Side-Chain Preferences of a Minibinder Against a Phosphopantetheine-Binding Protein

A surface that mixes aliphatic side chains with carboxylates poses a chemical problem: a binder must cover the nonpolar groups without leaving nearby charges deprived of both water and a partner. The site considered here, on a phosphopantetheine-binding protein from Enterobacterales, is such a surface, and the binder is a miniprotein of 88 residues. All binding outcomes rest on calculations from predicted structures, and neither is measured.

Target sequence: MSNNLEQHVKTVISSCLVGREHALDNEALLVDQLFIDSLELVDIIISLNDVFGIEISGDEIIGLNTVGDLCLAVERQLAANGVI

Starting binder sequence: SLEEMERILFNYALRLVRQYAAELVRQARERGEEVFKIPADSKDQRKAKYLIKLLGEAAGGTMSEEELLEIVKEIFAEFGYELIVNLN

Folding the sequences together gives this model.
């Protein structure tokens, strides 16, 4: 994954977590370390879908544990759409 | 198995819908509203559509968009609010 794509994804994630300090390392756990609840995760996914012109599927959502997982989900959808 | 994965996703999606309904009802009560209508070009409209799509994905294509919307409306009704959504 290019560093530019990864940073763009993390910028979108950070914008959805207003008022929280974060180091968005790829290994950071969405629930246990960043305390993202289910509605915040939906907000993040909708924002990513809008920014990147993609649709992250429901089975990808179930498998999302880390920030890195979100980055890979975006990358997979961009690749599937022929953008990368 | 595929059936097990679909059941897990469906239960997860229903959970999200209930959490969303509870939050929207809480906000509507703060505004003194009795009927909640999601504006056509709002973030809430996109959330509602996404949750309906998630339920549809979990149903494996066996349910129409109209059937899925009725499930969501029934959840809002459990909180005492009538949900009005424009899907056009």
């Amino acid at each position: 994954m290019s560093n530019n794509l990864e940073q763009h994804v993390k910028t979108v994630i950070s914008s959805c977590l207003v008022g929280r300090e974060h180091a968005l390392d790829n290994e950071a756990l969405l629930v246990d370390q960043l305390f993202i609840d289910s509605l915040e995760l939906v907000d993040i996914i909708i924002s990513l879908n809008d920014v990147f012109g993609i649709e992250i599927s429901g089975d990808e959502i179930i498998g999302l544990n880390t920030v890195g997982d979100l980055c890979l989900a975006v990358e997979r959808q961009l690749a599937a759409n022929g953008v990368i | 198995s595929l059936e097990e994965m679909e059941r897990i996703l469906f239960n997860y999606a229903l959970r999200l819908v209930r959490q969303y309904a509870a939050e929207l009802v809480r906000q509507a009560r703060e505004r003194g509203e009795e009927v909640f209508k999601i504006p056509a070009d709002s973030k809430d409209q996109r959330k509602a559509k996404y949750l309906i799509k998630l339920l549809g994905e979990a149903a494996g294509g066996t349910m129409s968009e109209e059937e899925l919307l009725e499930i969501v409306k029934e959840i809002f009704a459990e909180f005492g609010y009538e949900l009005i959504v424009n899907l056009n």

The target presents L39, V42, I45, I46, I61 and I62 on helices, among the acidic D43, D50, E55 and D59. The starting binder meets this surface with L9, Y12, L16 and Q19 from helix 1, and R46, K47, Y50, K53, L54 and E57 from helix 2. Each design makes one substitution in the template, meaning the best-ranked binder up to that point, and is compared with it.

(1) L2R, at the start of helix 1, lowers predicted affinity. The leucine has no stable contact with the target, and the arginine variant cannot be placed reliably, so the contacts do not explain the loss. The template keeps L2.

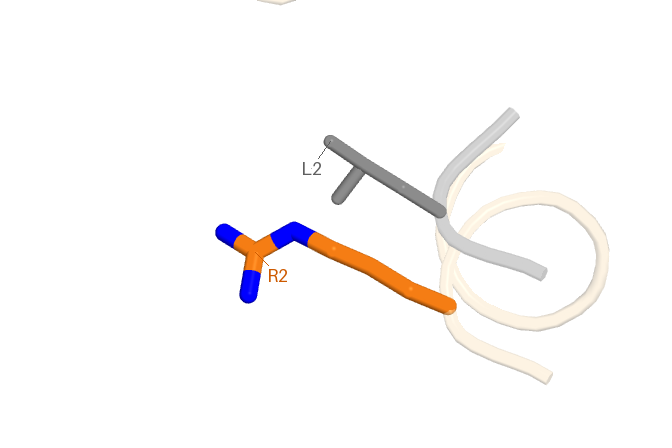
L2R is shown with the variant laid onto the earlier pose and no target residue near enough to draw; in the close-ups, old side chains are gray, new ones orange and target residues blue. The close-ups each come from a single predicted structure, whose polar contacts are dashed; a bond that most other predictions lack is treated as absent in the text.

(2) The K47R variant is predicted to bind better than the template. On helix 2, the lysine forms a salt bridge with target D43 and rests against target I46, whereas arginine keeps only the bridge. Elsewhere, binder Q19 trades target L39 for a hydrogen bond to target S38, binder Y20 and E23 reach L39, and binder Y50 loses a hydrogen bond to the backbone of target I56. The broader guanidinium group may pair with the carboxylate in a way that seats helix 1 better. This design becomes the template.

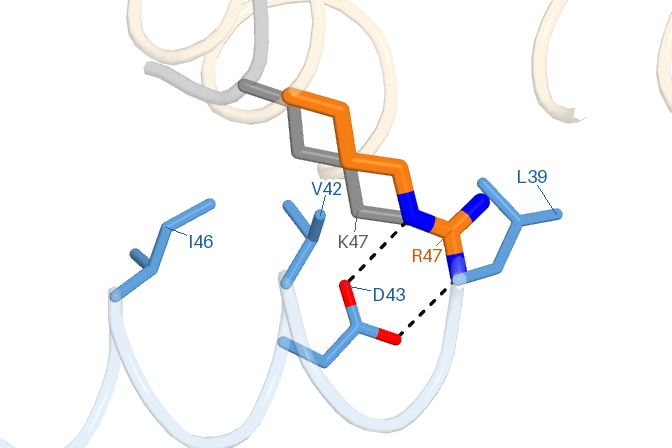
K47R is shown with target L39, V42, D43 and I46.

(3) The calculations indicate that Y50F strongly favors complex formation. Either ring extends from helix 2 to target V42, I45, I46 and I61, and the two differ only by a hydroxyl. That group no longer has its backbone partner in the template, so removing it probably avoids the cost of burying an unpaired polar group. F50 is carried forward.

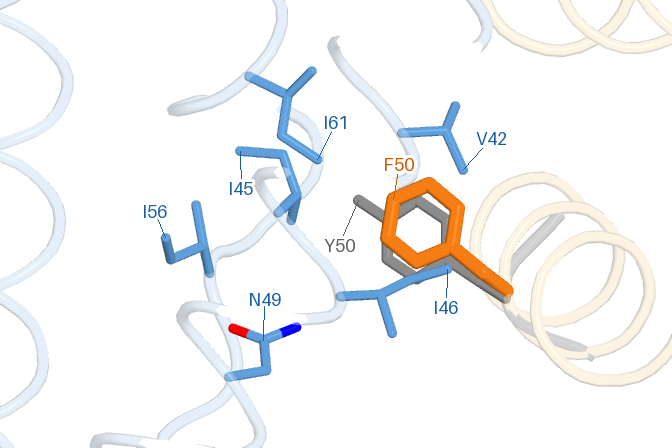
Y50F is shown with target V42, I45, I46, N49, I56 and I61.

(4) E57F is expected to bind far more loosely than the template. The glutamate on helix 2 lies against target S57 and hydrogen-bonds to the backbone of target G58, although it is close to the like charge of target D59. The phenylalanine variant yields no dependable binding geometry, which suggests that a bulky nonpolar ring is ill suited to this polar edge. E57 stays.

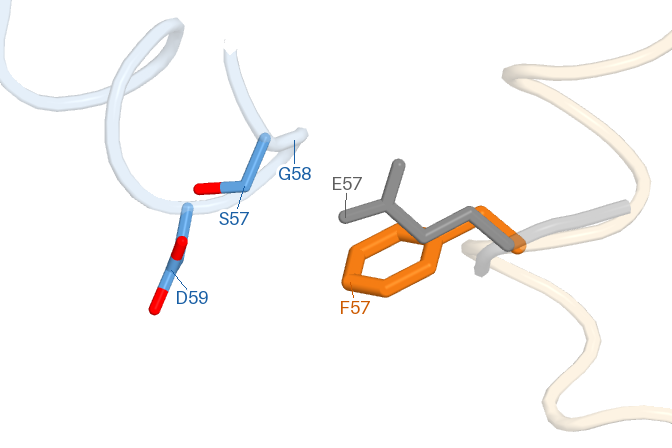
E57F is shown with target S57, G58 and D59.

(5) Q19D, on helix 1, raises predicted affinity. Aspartate keeps the hydrogen bond to target S38 and also packs against that serine, so the shorter side chain may allow a closer fit. Binder R47 gains contact with target L39, while binder L9 leaves target I62 and the salt bridge from binder R46 to target D50 opens. D19 enters the template.

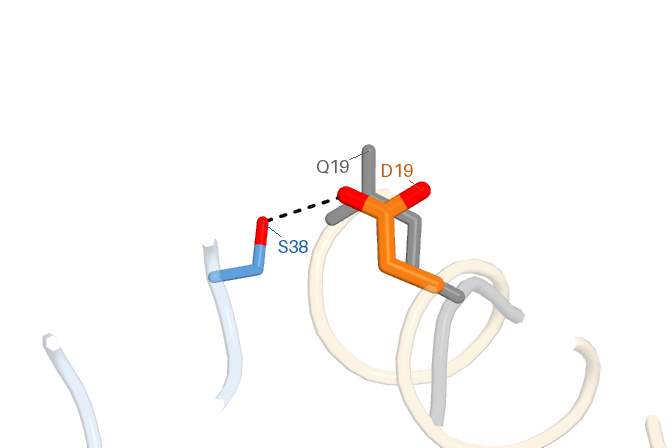
Q19D is shown with target S38.

(6) Compared with the template, L9I is judged about equivalent in modelled binding. Leucine on helix 1 touches target G58, and isoleucine touches both G58 and D59. However, binder E57 loses its hold on target S57 and G58 and approaches the like charge of target E55, and binder R47 leaves target L39. These changes may offset one another, and L9 is retained.

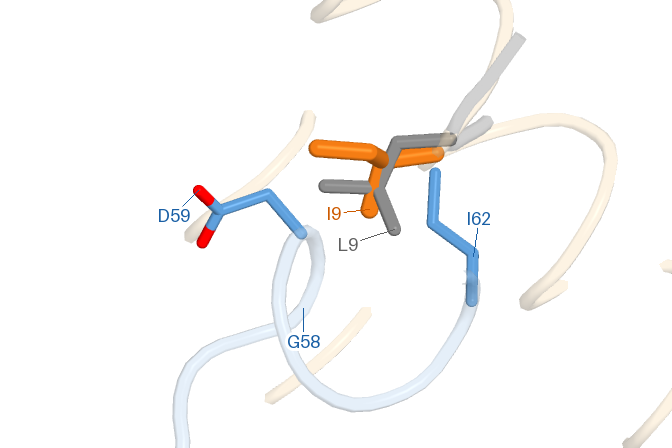
L9I is shown with target G58, D59 and I62.

(7) By calculation, R15E is roughly neutral toward complex formation. Neither side chain at this helix 1 position engages the target consistently, which probably explains why a charge reversal is tolerated. Binder L9 regains target I62, but the template is unchanged.

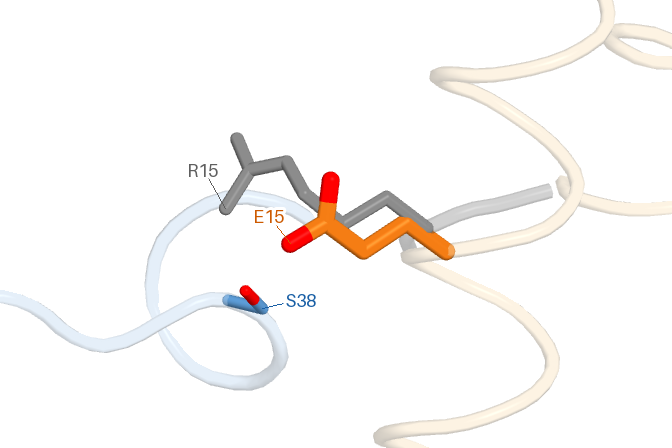
R15E is shown with target S38.

(8) L9F is predicted to give a looser complex than the template. Like leucine, phenylalanine lies against target G58, so its extra bulk finds no new partner, and binder E57 loses its packing against target S57. Since isoleucine is tolerated, the ring may simply be too large for this close approach to the target backbone. L9 remains.

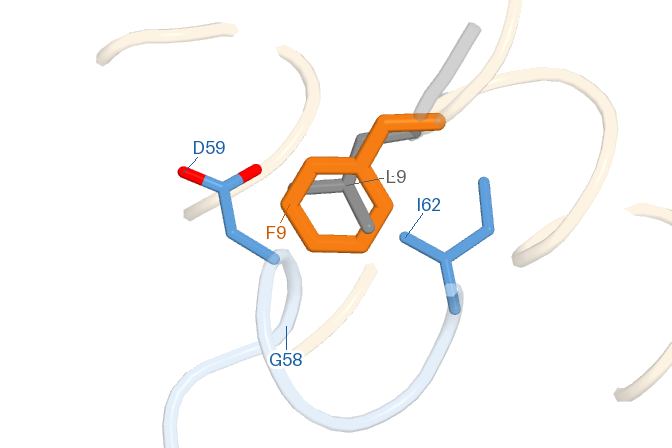
L9F is shown with target G58, D59 and I62.

(9) The reversion F50Y sharply lowers computed affinity. The ring still meets target V42, I45, I46 and I61, while binder E57 loses target S57. Renewed contacts from binder L9 to target I62 and from binder R46 to target D50 do not compensate. Together with design 3, this supports the inference that a hydroxyl is costly in this nonpolar patch. The template keeps F50.

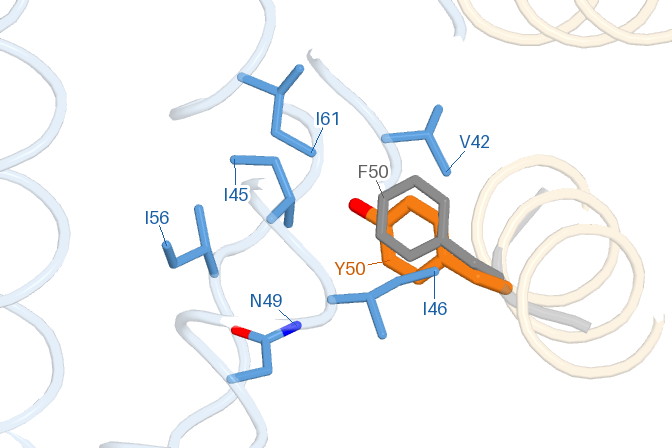
F50Y is shown with target V42, I45, I46, N49, I56 and I61.

(10) The L16T variant ranks below the template in predicted binding. Both side chains reach from helix 1 to target S38, but with threonine, binder D19 no longer packs against that serine. Binder M5, I8 and L9 gain contact with target I62 without making up the difference. A smaller, more polar residue probably covers the surface less well and may destabilize the helix. L16 is retained.

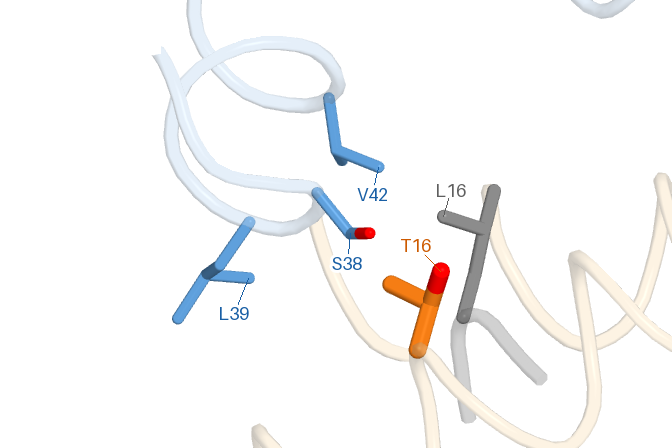
L16T is shown with target S38, L39 and V42.

(11) The calculations indicate that L16S strongly disfavors complex formation. Serine loses the contact that leucine makes with target S38, although the salt bridge from binder R46 to target D50 returns. The decline from leucine through threonine to serine suggests that this position needs nonpolar bulk. The substitution is not kept.

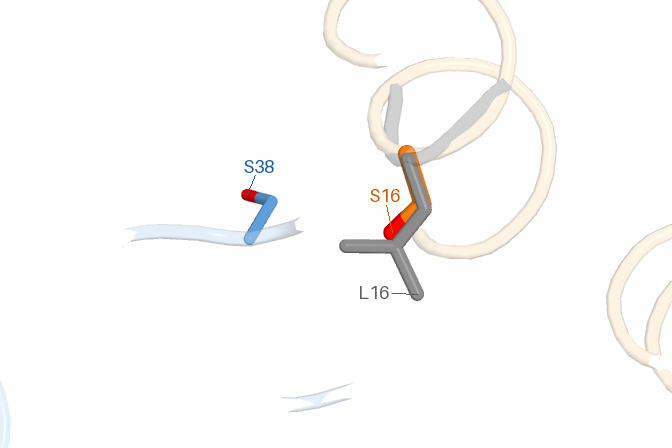
L16S is shown with target S38.

(12) F50T is expected to bind much more weakly than the template. Threonine still touches target V42 and I46 but falls short of I45 and I61. Binder R46 gains packing with target I46 and a salt bridge with target D50, yet these apparently cannot replace full coverage of the hydrophobic patch. F50 stays.

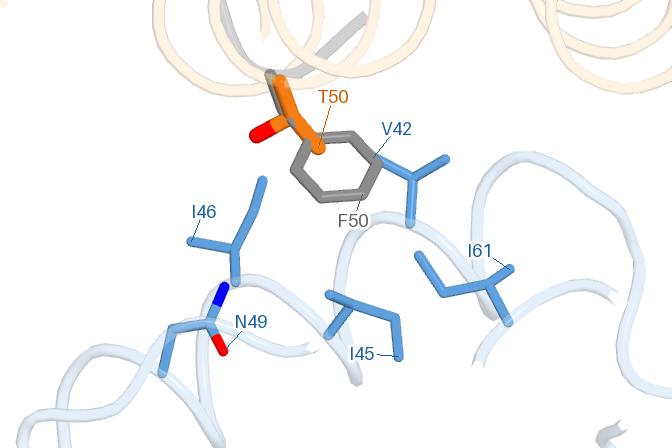
F50T is shown with target V42, I45, I46, N49 and I61.

(13) Y20F, on helix 1, increases modelled affinity. Both rings rest on target L39. Binder L9 gains target I62 and binder R46 gains target I46, while binder D19 loses its packing against target S38 but keeps the hydrogen bond. The less polar ring may be a better neighbor for leucine, although the shifts elsewhere could also contribute. This design becomes the template.

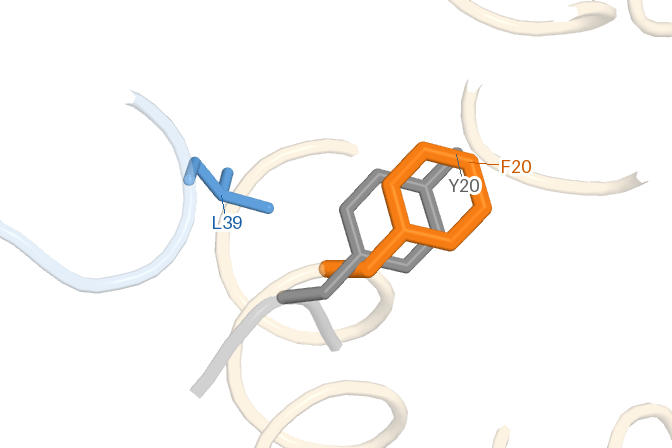
Y20F is shown with target L39.

(14) Assessed against this template, L2R is predicted to bind about equally well. Arginine forms a salt bridge with target D59 where leucine has no lasting contact, but such a pair may barely repay the cost of displacing water. The contrast with design 1 suggests that the effect of a substitution depends on the surrounding sequence. L2 is retained.

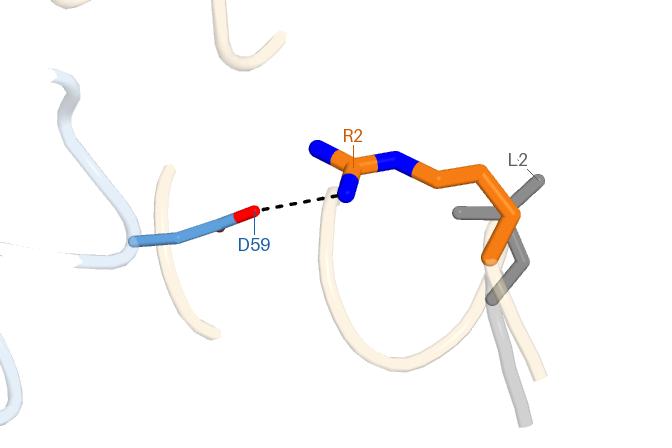
L2R is shown with target D59.

(15) S64T is calculated to have essentially no effect on complex formation. The position lies in a binder loop, where neither serine nor threonine makes a persistent target contact, so the added methyl group presumably has little to act on. The template keeps S64.

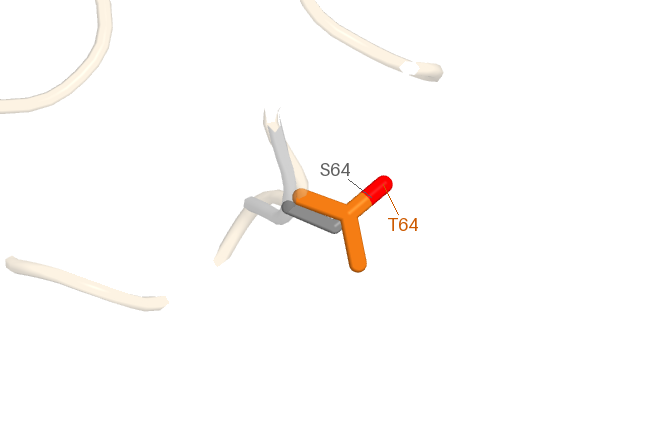
S64T is shown with no target residue near enough to draw.

(16) F50R is predicted to bind far less tightly than the template. The packing against target V42, I45, I46 and I61 is lost, and the binder adopts a different pose in which arginine pairs with target E55. The hydrophobic patch probably cannot accommodate a buried charge. The substitution is not carried forward.

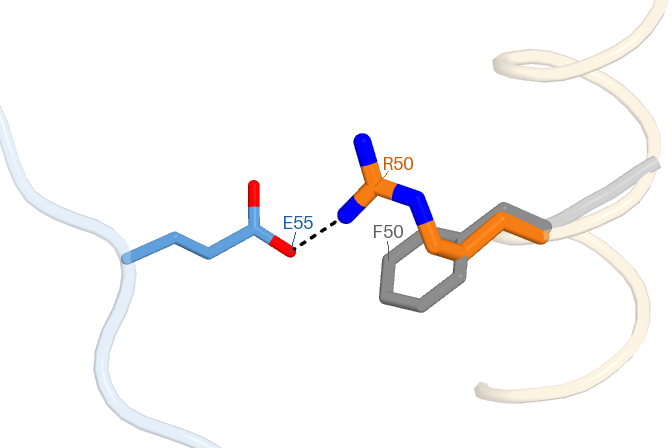
F50R is shown with target E55, the old binder being laid onto the new pose.

The best binder overall is design 13, which combines Q19D, Y20F, K47R and Y50F. It is predicted to bind far better than the starting sequence, and its interface is modelled with confidence.

Final binder sequence: SLEEMERILFNYALRLVRDFAAELVRQARERGEEVFKIPADSKDQRRAKFLIKLLGEAAGGTMSEEELLEIVKEIFAEFGYELIVNLN

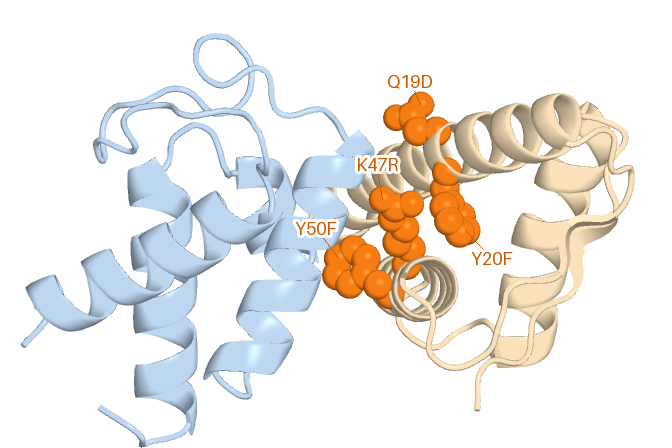
The whole final complex is shown with the target in pale blue, the binder in pale orange and the side chains that differ from the start as orange spheres.

The predictions favor a nonpolar center with polar partners around it. The clearest preference is for phenylalanine at binder position 50, covering target V42, I45, I46 and I61. On helix 1, they favor phenylalanine at 20 against target L39, leucine at 16 and a hydrogen-bonding aspartate at 19 beside target S38, and a medium-sized aliphatic residue at 9 over target G58. On helix 2, they favor arginine at 47 opposite target D43 and retaining glutamate at 57 beside the backbone of target G58.

Binder Y12, E23, R46 and K53 also contact the target, but their preferences are untested, and the substitutions at binder positions 2, 15 and 64 bring no predicted gain. The calculations argue against a hydroxyl, a short side chain or a positive charge at binder position 50, small polar residues at 16, and a phenyl ring at 9 or 57. They also suggest that an added salt bridge at the edge is a poor exchange for hydrophobic packing at the center.